# Mutating a nanobody against a thioredoxin-like protein

The starting design was a 114-residue nanobody (VHH), modelled against a thioredoxin-like fold domain-containing protein from Gammaproteobacteria incertae sedis. All structures and binding outcomes here were computed, not measured.

Target sequence: MTPAQNLQADAANARAQGLPILLVFSAAHCPFCDLLDEEILKPMMISGDYTDKVILRNVDLDEYDTITDFEGRKSDPASLAQQYDINMTPTMLLLDPRGRELVKRIRGIGGAIEYFGADLDIEIDKARKKLRSREAAVSPLP

Starting nanobody: QVQLQESGGGLVQAGGSLRLSCAASGSTGPILRAGWYRQAPGKQREFVAISRGGTTNYAGSVKGRFTISRDNAKNTVYLQMNSLEPEDTAVYYCNVTILNFFYWGQGTQVTVSA

A model of the two together, with the target as the first chain:
Amino acid sequence: MTPAQNLQADAANARAQGLPILLVFSAAHCPFCDLLDEEILKPMMISGDYTDKVILRNVDLDEYDTITDFEGRKSDPASLAQQYDINMTPTMLLLDPRGRELVKRIRGIGGAIEYFGADLDIEIDKARKKLRSREAAVSPLP
Amino acid sequence: QVQLQESGGGLVQAGGSLRLSCAASGSTGPILRAGWYRQAPGKQREFVAISRGGTTNYAGSVKGRFTISRDNAKNTVYLQMNSLEPEDTAVYYCNVTILNFFYWGQGTQVTVSA
Repeated sequence: MTPAQNLQADAANARAQGLPILLVFSAAHCPFCDLLDEEILKPMMISGDYTDKVILRNVDLDEYDTITDFEGRKSDPASLAQQYDINMTPTMLLLDPRGRELVKRIRGIGGAIEYFGADLDIEIDKARKKLRSREAAVSPLP
Repeated sequence: QVQLQESGGGLVQAGGSLRLSCAASGSTGPILRAGWYRQAPGKQREFVAISRGGTTNYAGSVKGRFTISRDNAKNTVYLQMNSLEPEDTAVYYCNVTILNFFYWGQGTQVTVSA
């Protein structure tokens, strides 16, 4: 997974392409995070089927390196987790370019892993639809 | 349900020392990693120190003055703060990982007077 470094820059790219940001909170000692990456996220990204649907970024809660937040301020993994009230890993947020949640967040893997990929795909499509609706409200046609 | 409680904060003169404690209570496993973060008035919360496995890391501004440590038998994390400066004034938050859960304390105020 691509680590988050500058969410303000990611937001600019997301805005230019009309895409949501899938922000994944993970940890190094997290077996469910490893399962999610190997079985769902890595195949998703390798397939190429999601390059025009979502921007994927990872926040590793075991790290402490600076991350620029959506407002251009200095942050870090744990402080971002606090900002979003993250209390377990994995947790996935689907965000608009201002860092606001488009759909209900996803905590853990839930039931069977073999169905989780389809569930995530549905949530990405919901997020994309919500983002287009939100953009239409901000920049209405003359 | 795990709860964290910070203690050991207070008012201290520049050059002084404080030791912060963060005790985990409730149904707990071992602490896999622990950290300290701080938030000064009008600023973002910032990294101070982290402990994971036998490795510790510090923000540049506190390296050599602050030491993170743990007592796994008591599920308690410590921050020894020496040579305190007025710029260290902040609310200090502990943060721990137990299994796949990520917990924050409620914070303890540290005030360093000139």

Numbering runs sequentially along each chain, without an antibody scheme, and every mutation is in the binder.

The nanobody used both its loops and its framework. In CDR3, N100 and F102 formed backbone-to-backbone hydrogen bonds with target T89 and N87, while F101 rested on target M88. In CDR1, R33 made a salt bridge with target D62. Framework F47 and CDR2 residues I50 and N57 gathered around target Y64. Framework Y37, Q44, R45 and W104 covered target D69, R73 and the helix bearing A78, S79 and Q82.

## Candidate 1: R33N/F102L

With R33N/F102L, engagement was predicted to be impaired relative to the start. N33 replaced the salt bridge to target D62 with a hydrogen bond. L102 kept the backbone bond to target N87 but lost the ring's packing against target L61, A78 and A81. Either loss could have mattered, and the start remained the running best.

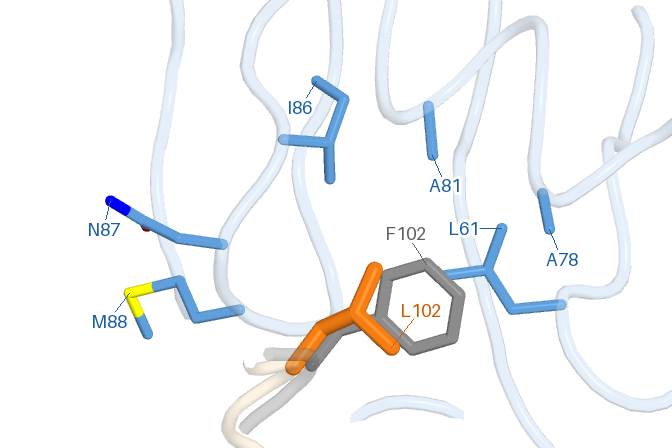
F102L is shown with the old side chain gray, the new one orange, and target residues including L61, A78 and N87 blue. Only one of the repeated predictions is pictured each time, with dashes for its possible hydrogen bonds; the text counts only contacts that most of the models share.

## Candidate 2: L32F/F102L

Per the model, L32F/F102L moved binding upward. L32 had only grazed target H29, whereas F32 packed against it, plausibly because an aromatic ring offers histidine a broader surface. L102 held target L61 and N87 but gave up A78 and A81. Both mutations were carried forward.

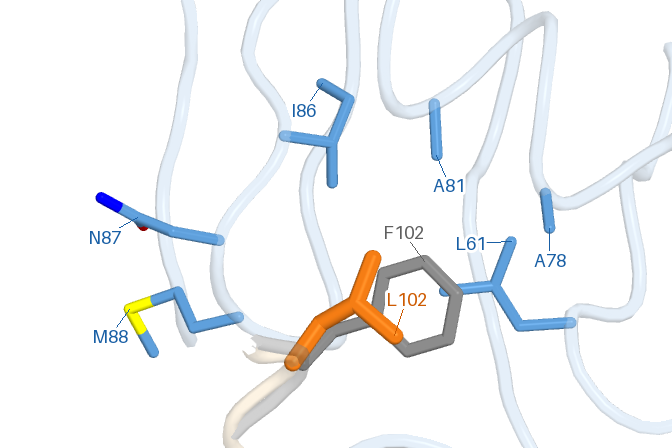
F102L is shown near target L61, A78, A81 and N87.

## Candidate 3: I50V/N100L

I50V/N100L was a large predicted setback. Binder I50 had lain against target Y64, and N100 had bonded to target T89 through both backbone and side chain. Valine is shorter and leucine's side chain cannot hydrogen-bond, but no reliable pose emerged to show the consequences.

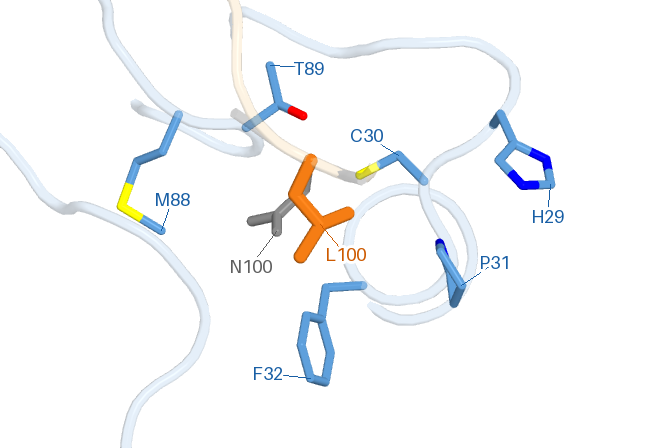
N100L is shown near target C30, M88 and T89.

## Candidate 4: N100L/F101I

Computationally, N100L/F101I bound far less favorably than the running best. The pair removed the amide beside target T89 and the ring on target M88. The binder could not be placed confidently, and suspicion fell on the recurring N100L, although it was never tested alone.

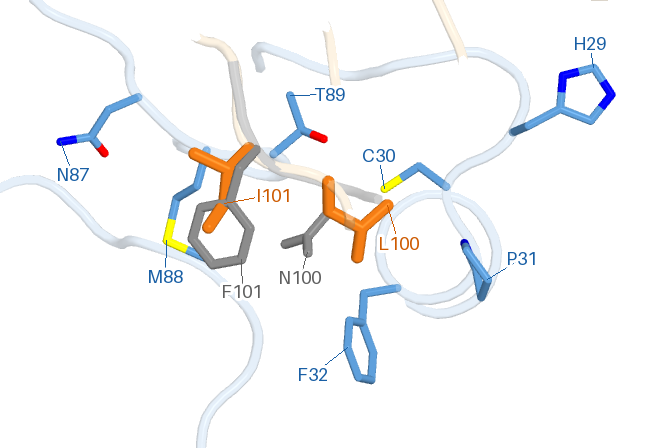
N100L/F101I is shown near target C30, N87, M88 and T89.

## Candidate 5: F32Y/L99Q

F32Y/L99Q was expected to enhance engagement. Y32 packed against target H29 as phenylalanine had, and Q99, like leucine, only brushed it. Both mutations added polarity, but the contacts did not explain the gain. This became the running best.

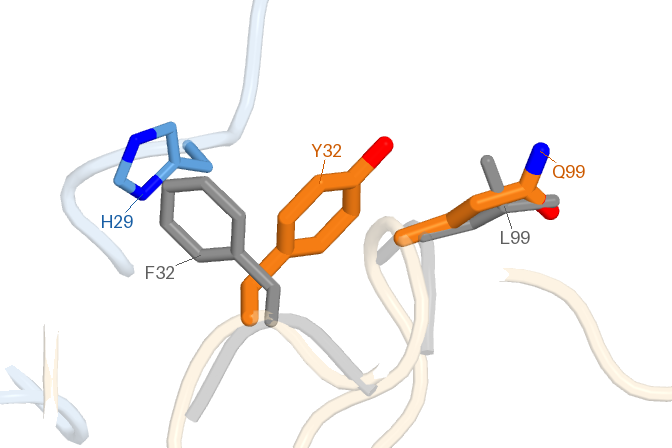
F32Y/L99Q is shown beside target H29.

## Candidate 6: R52M/N57D

After R52M/N57D, modelled binding fell sharply. In the running best, R52 bonded to the backbone of target D62, formed a salt bridge with E63 and touched Y64. M52 merely packed against target D62, while D57 preserved the contacts with target Y64. Removing a positive charge and adding a negative one probably suited this acidic loop poorly.

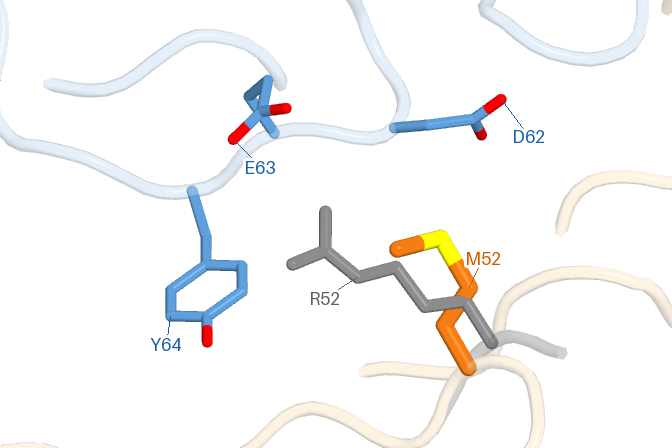
R52M is shown with target D62, E63 and Y64.

## Candidate 7: N100M/F101H

N100M/F101H was a major setback for predicted binding. M100 kept the backbone pairing with target T89 and reached target C30 and F32, but lost the side-chain hydrogen bond. H101 only skimmed target N87 and M88, and binder R52 shifted its packing from target Y64 to D62. Poorer hydrophobic cover for target M88 may have contributed.

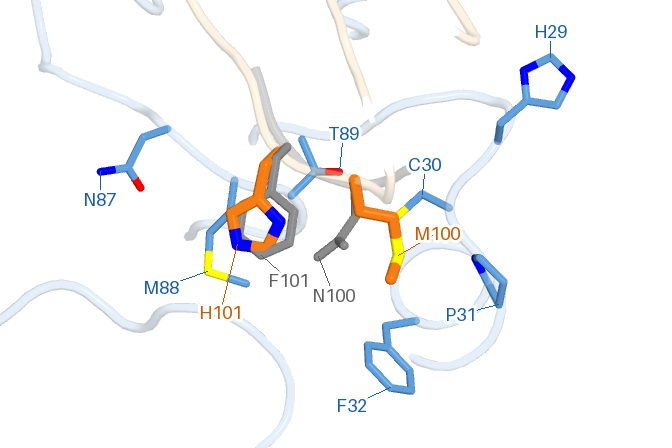
N100M/F101H is shown with target C30, F32, M88 and T89.

## Candidate 8: I50L/N100K

In the calculation, I50L/N100K bound much worse than the running best. It reshaped the side chain against target Y64 and put a long, charged one where asparagine had met target T89. Without a trustworthy pose, the cause stayed uncertain.

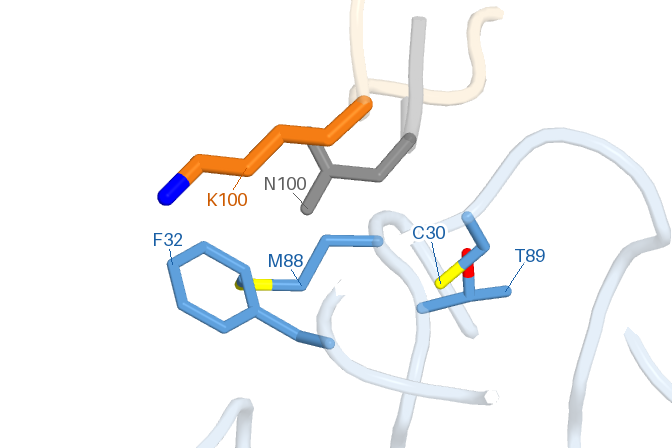
N100K is shown near target C30, F32, M88 and T89.

## Candidate 9: F101L/L102F

F101L/L102F was predicted to impair engagement severely. Yet L101 still touched target M88, and F102 regained target A78 and A81. Binder R52 again traded target Y64 for D62. These contacts did not readily explain so large a drop, though position 101 may need phenylalanine's particular shape.

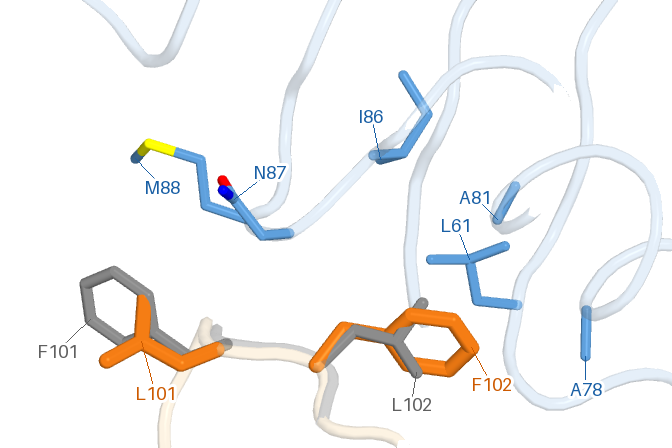
F101L/L102F is shown with target L61, A78, A81 and M88.

## Candidate 10: I50R/L102A

With I50R/L102A, computed binding moved steeply downward, and no dependable pose was found. Arginine introduced charge where isoleucine had met target Y64, and alanine removed most of the side chain that had reached target L61. Either could have disrupted hydrophobic packing.

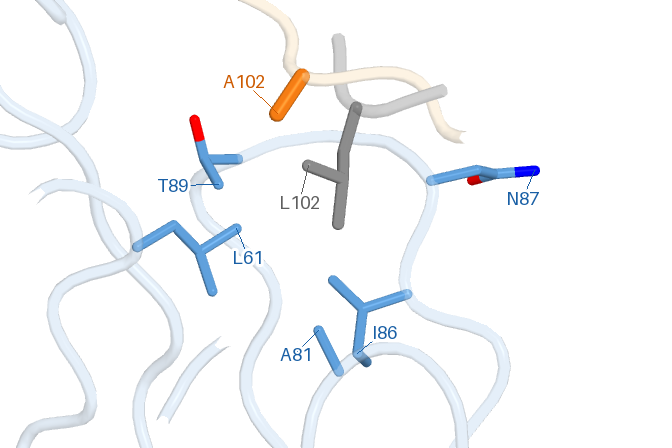
L102A is shown near target L61, A81 and N87.

## Candidate 11: R52S/L102W

R52S/L102W was a heavy setback in the model and left the binder's placement uncertain. Serine could not reproduce arginine's salt bridge with target E63, and tryptophan may have been too bulky for the space by target L61 and N87.

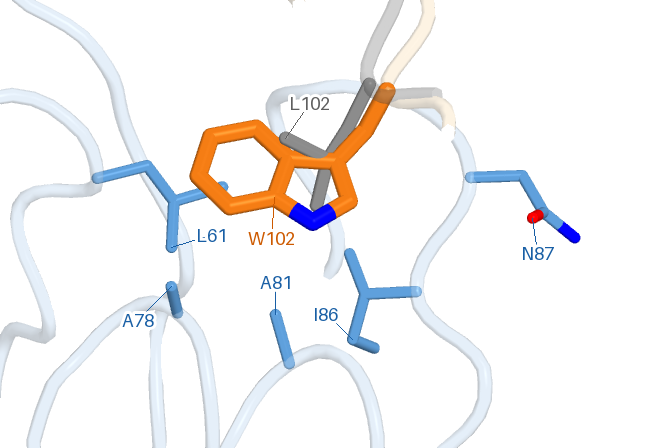
L102W is shown near target L61, A78, A81 and N87.

## Candidate 12: T97R/L102F

Computationally, T97R/L102F bound more favorably than the running best. T97 had scarcely reached target D62. R97 packed against it, formed a salt bridge with it, and hydrogen-bonded to the backbone of target A28 and H29. The restored F102 lay against target A27, L61 and T89, keeping its backbone bond to N87.

Elsewhere, binder R33 lost its salt bridge with target D62, and binder N100 lost its side-chain bond to target T89 while gaining contact with C30. Arginine's long reach and multiple hydrogen-bond donors offered a plausible reason for the gain, but its share could not be separated from that of F102. Both mutations were carried forward.

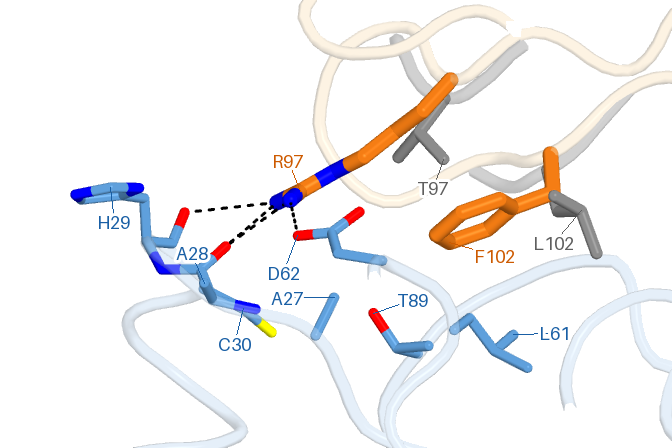
T97R/L102F is shown with target A27, A28, H29, L61, D62 and T89.

## Candidate 13: R33I/R97K

R33I/R97K was expected to weaken engagement greatly, and it yielded no reliable pose. Isoleucine could not replace the hydrogen bond that R33 now made to the backbone of target L61. Lysine kept the charge at 97 but lacked the branched guanidinium group that probably let arginine link target A28, H29 and D62.

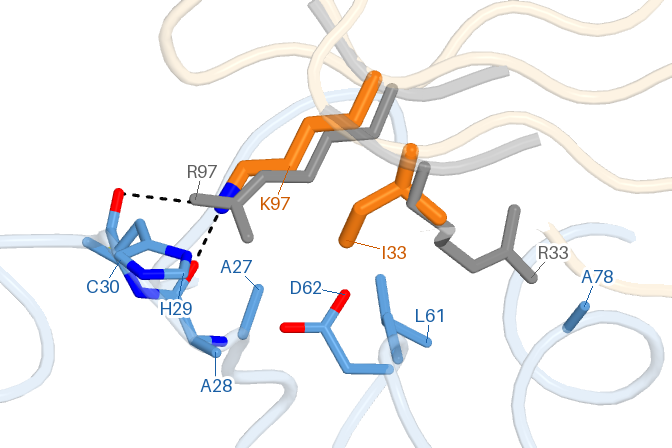
R33I/R97K is shown with target A28, H29, L61 and D62.

## Candidate 14: R52P/F101Y

Per the model, R52P/F101Y moved binding downward. P52 made no lasting contact, giving up the bonds to target D62 and E63, although binder R33 recovered its salt bridge with target D62. Y101 still rested on target M88. Losing R52 was the more visible explanation, but the added hydroxyl could also have cost something.

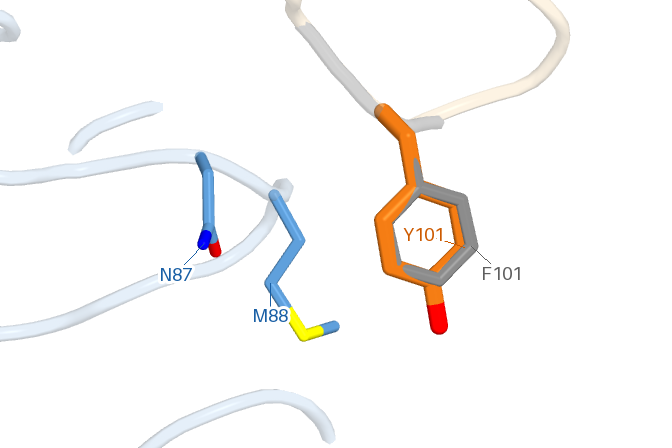
F101Y is shown beside target N87 and M88.

## Candidate 15: N57K/R97F

N57K/R97F was a large setback for predicted binding, with no convincing pose. Phenylalanine could supply neither the salt bridge to target D62 nor the bonds to target A28 and H29. Lysine at 57 may also have disturbed the contact with target Y64.

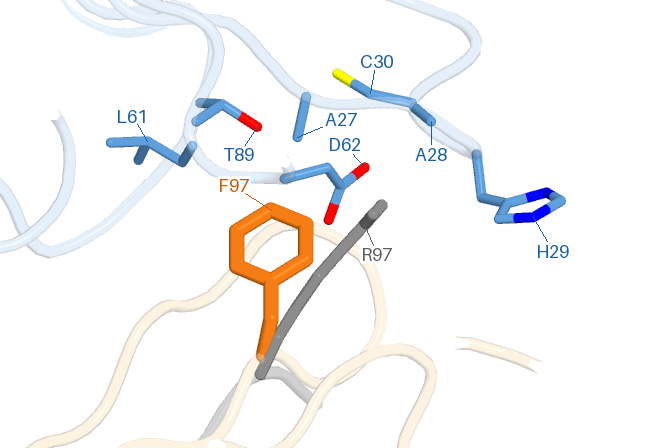
R97F is shown near target A28, H29 and D62.

## Candidate 16: R52Y/F102D

As modelled, R52Y/F102D bound far less well than the running best. Y52 packed against target A28 and D62 but lost arginine's polar bonds. D102 retained only the backbone bond to target N87, suggesting that a short, charged side chain fitted poorly by target A27 and L61. Binder R97 also lost its hold on target A28 and D62, while binder R33 regained its salt bridge to the latter.

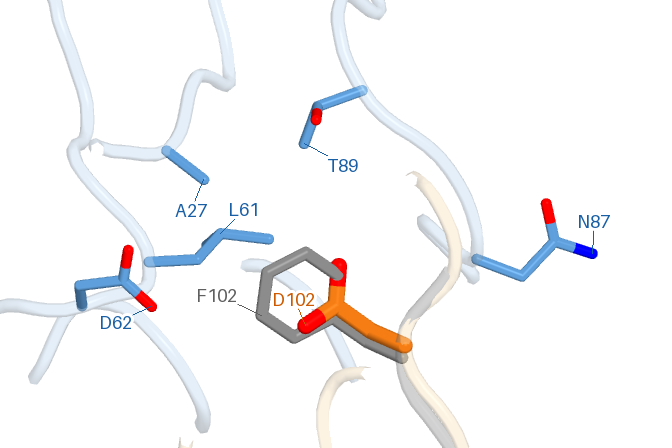
F102D is shown with target A27, L61, N87 and T89.

## The final design

Candidate 12 was the best overall, with a confident modelled interface and far better predicted binding than the start. Its net mutations were L32Y/T97R/L99Q, since position 102 had returned to phenylalanine.

Final nanobody: QVQLQESGGGLVQAGGSLRLSCAASGSTGPIYRAGWYRQAPGKQREFVAISRGGTTNYAGSVKGRFTISRDNAKNTVYLQMNSLEPEDTAVYYCNVRIQNFFYWGQGTQVTVSA

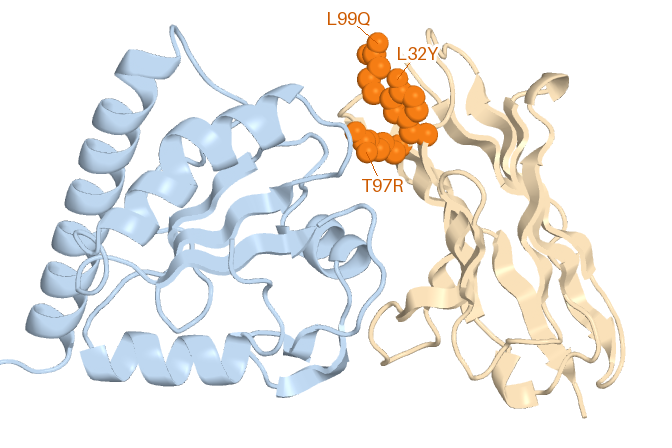
The whole final complex is shown with the target pale blue, the binder pale orange, and the side chains of L32Y/T97R/L99Q as orange spheres.

## What this target wants from a binder

The predictions favored arginines at binder positions 33, 52 and 97, facing the target's acidic D62 and E63 and nearby backbone. They also favored N100, F101 and F102 along target N87 to T89, combining backbone pairing with hydrophobic cover for target M88 and L61. Leucine was workable at 102, and an aromatic residue at binder position 32, beside target H29, accompanied gains, as did glutamine at 99. Binder F47, I50 and N57 held target Y64, while Y37, Q44, R45 and W104 supplied framework contacts that were never varied.

The predictions disfavored candidates that replaced those arginines, altered I50, N57, N100 or F101, or put a tiny, very bulky or acidic side chain at 102. Because mutations came in pairs, each single-position preference remains an inference.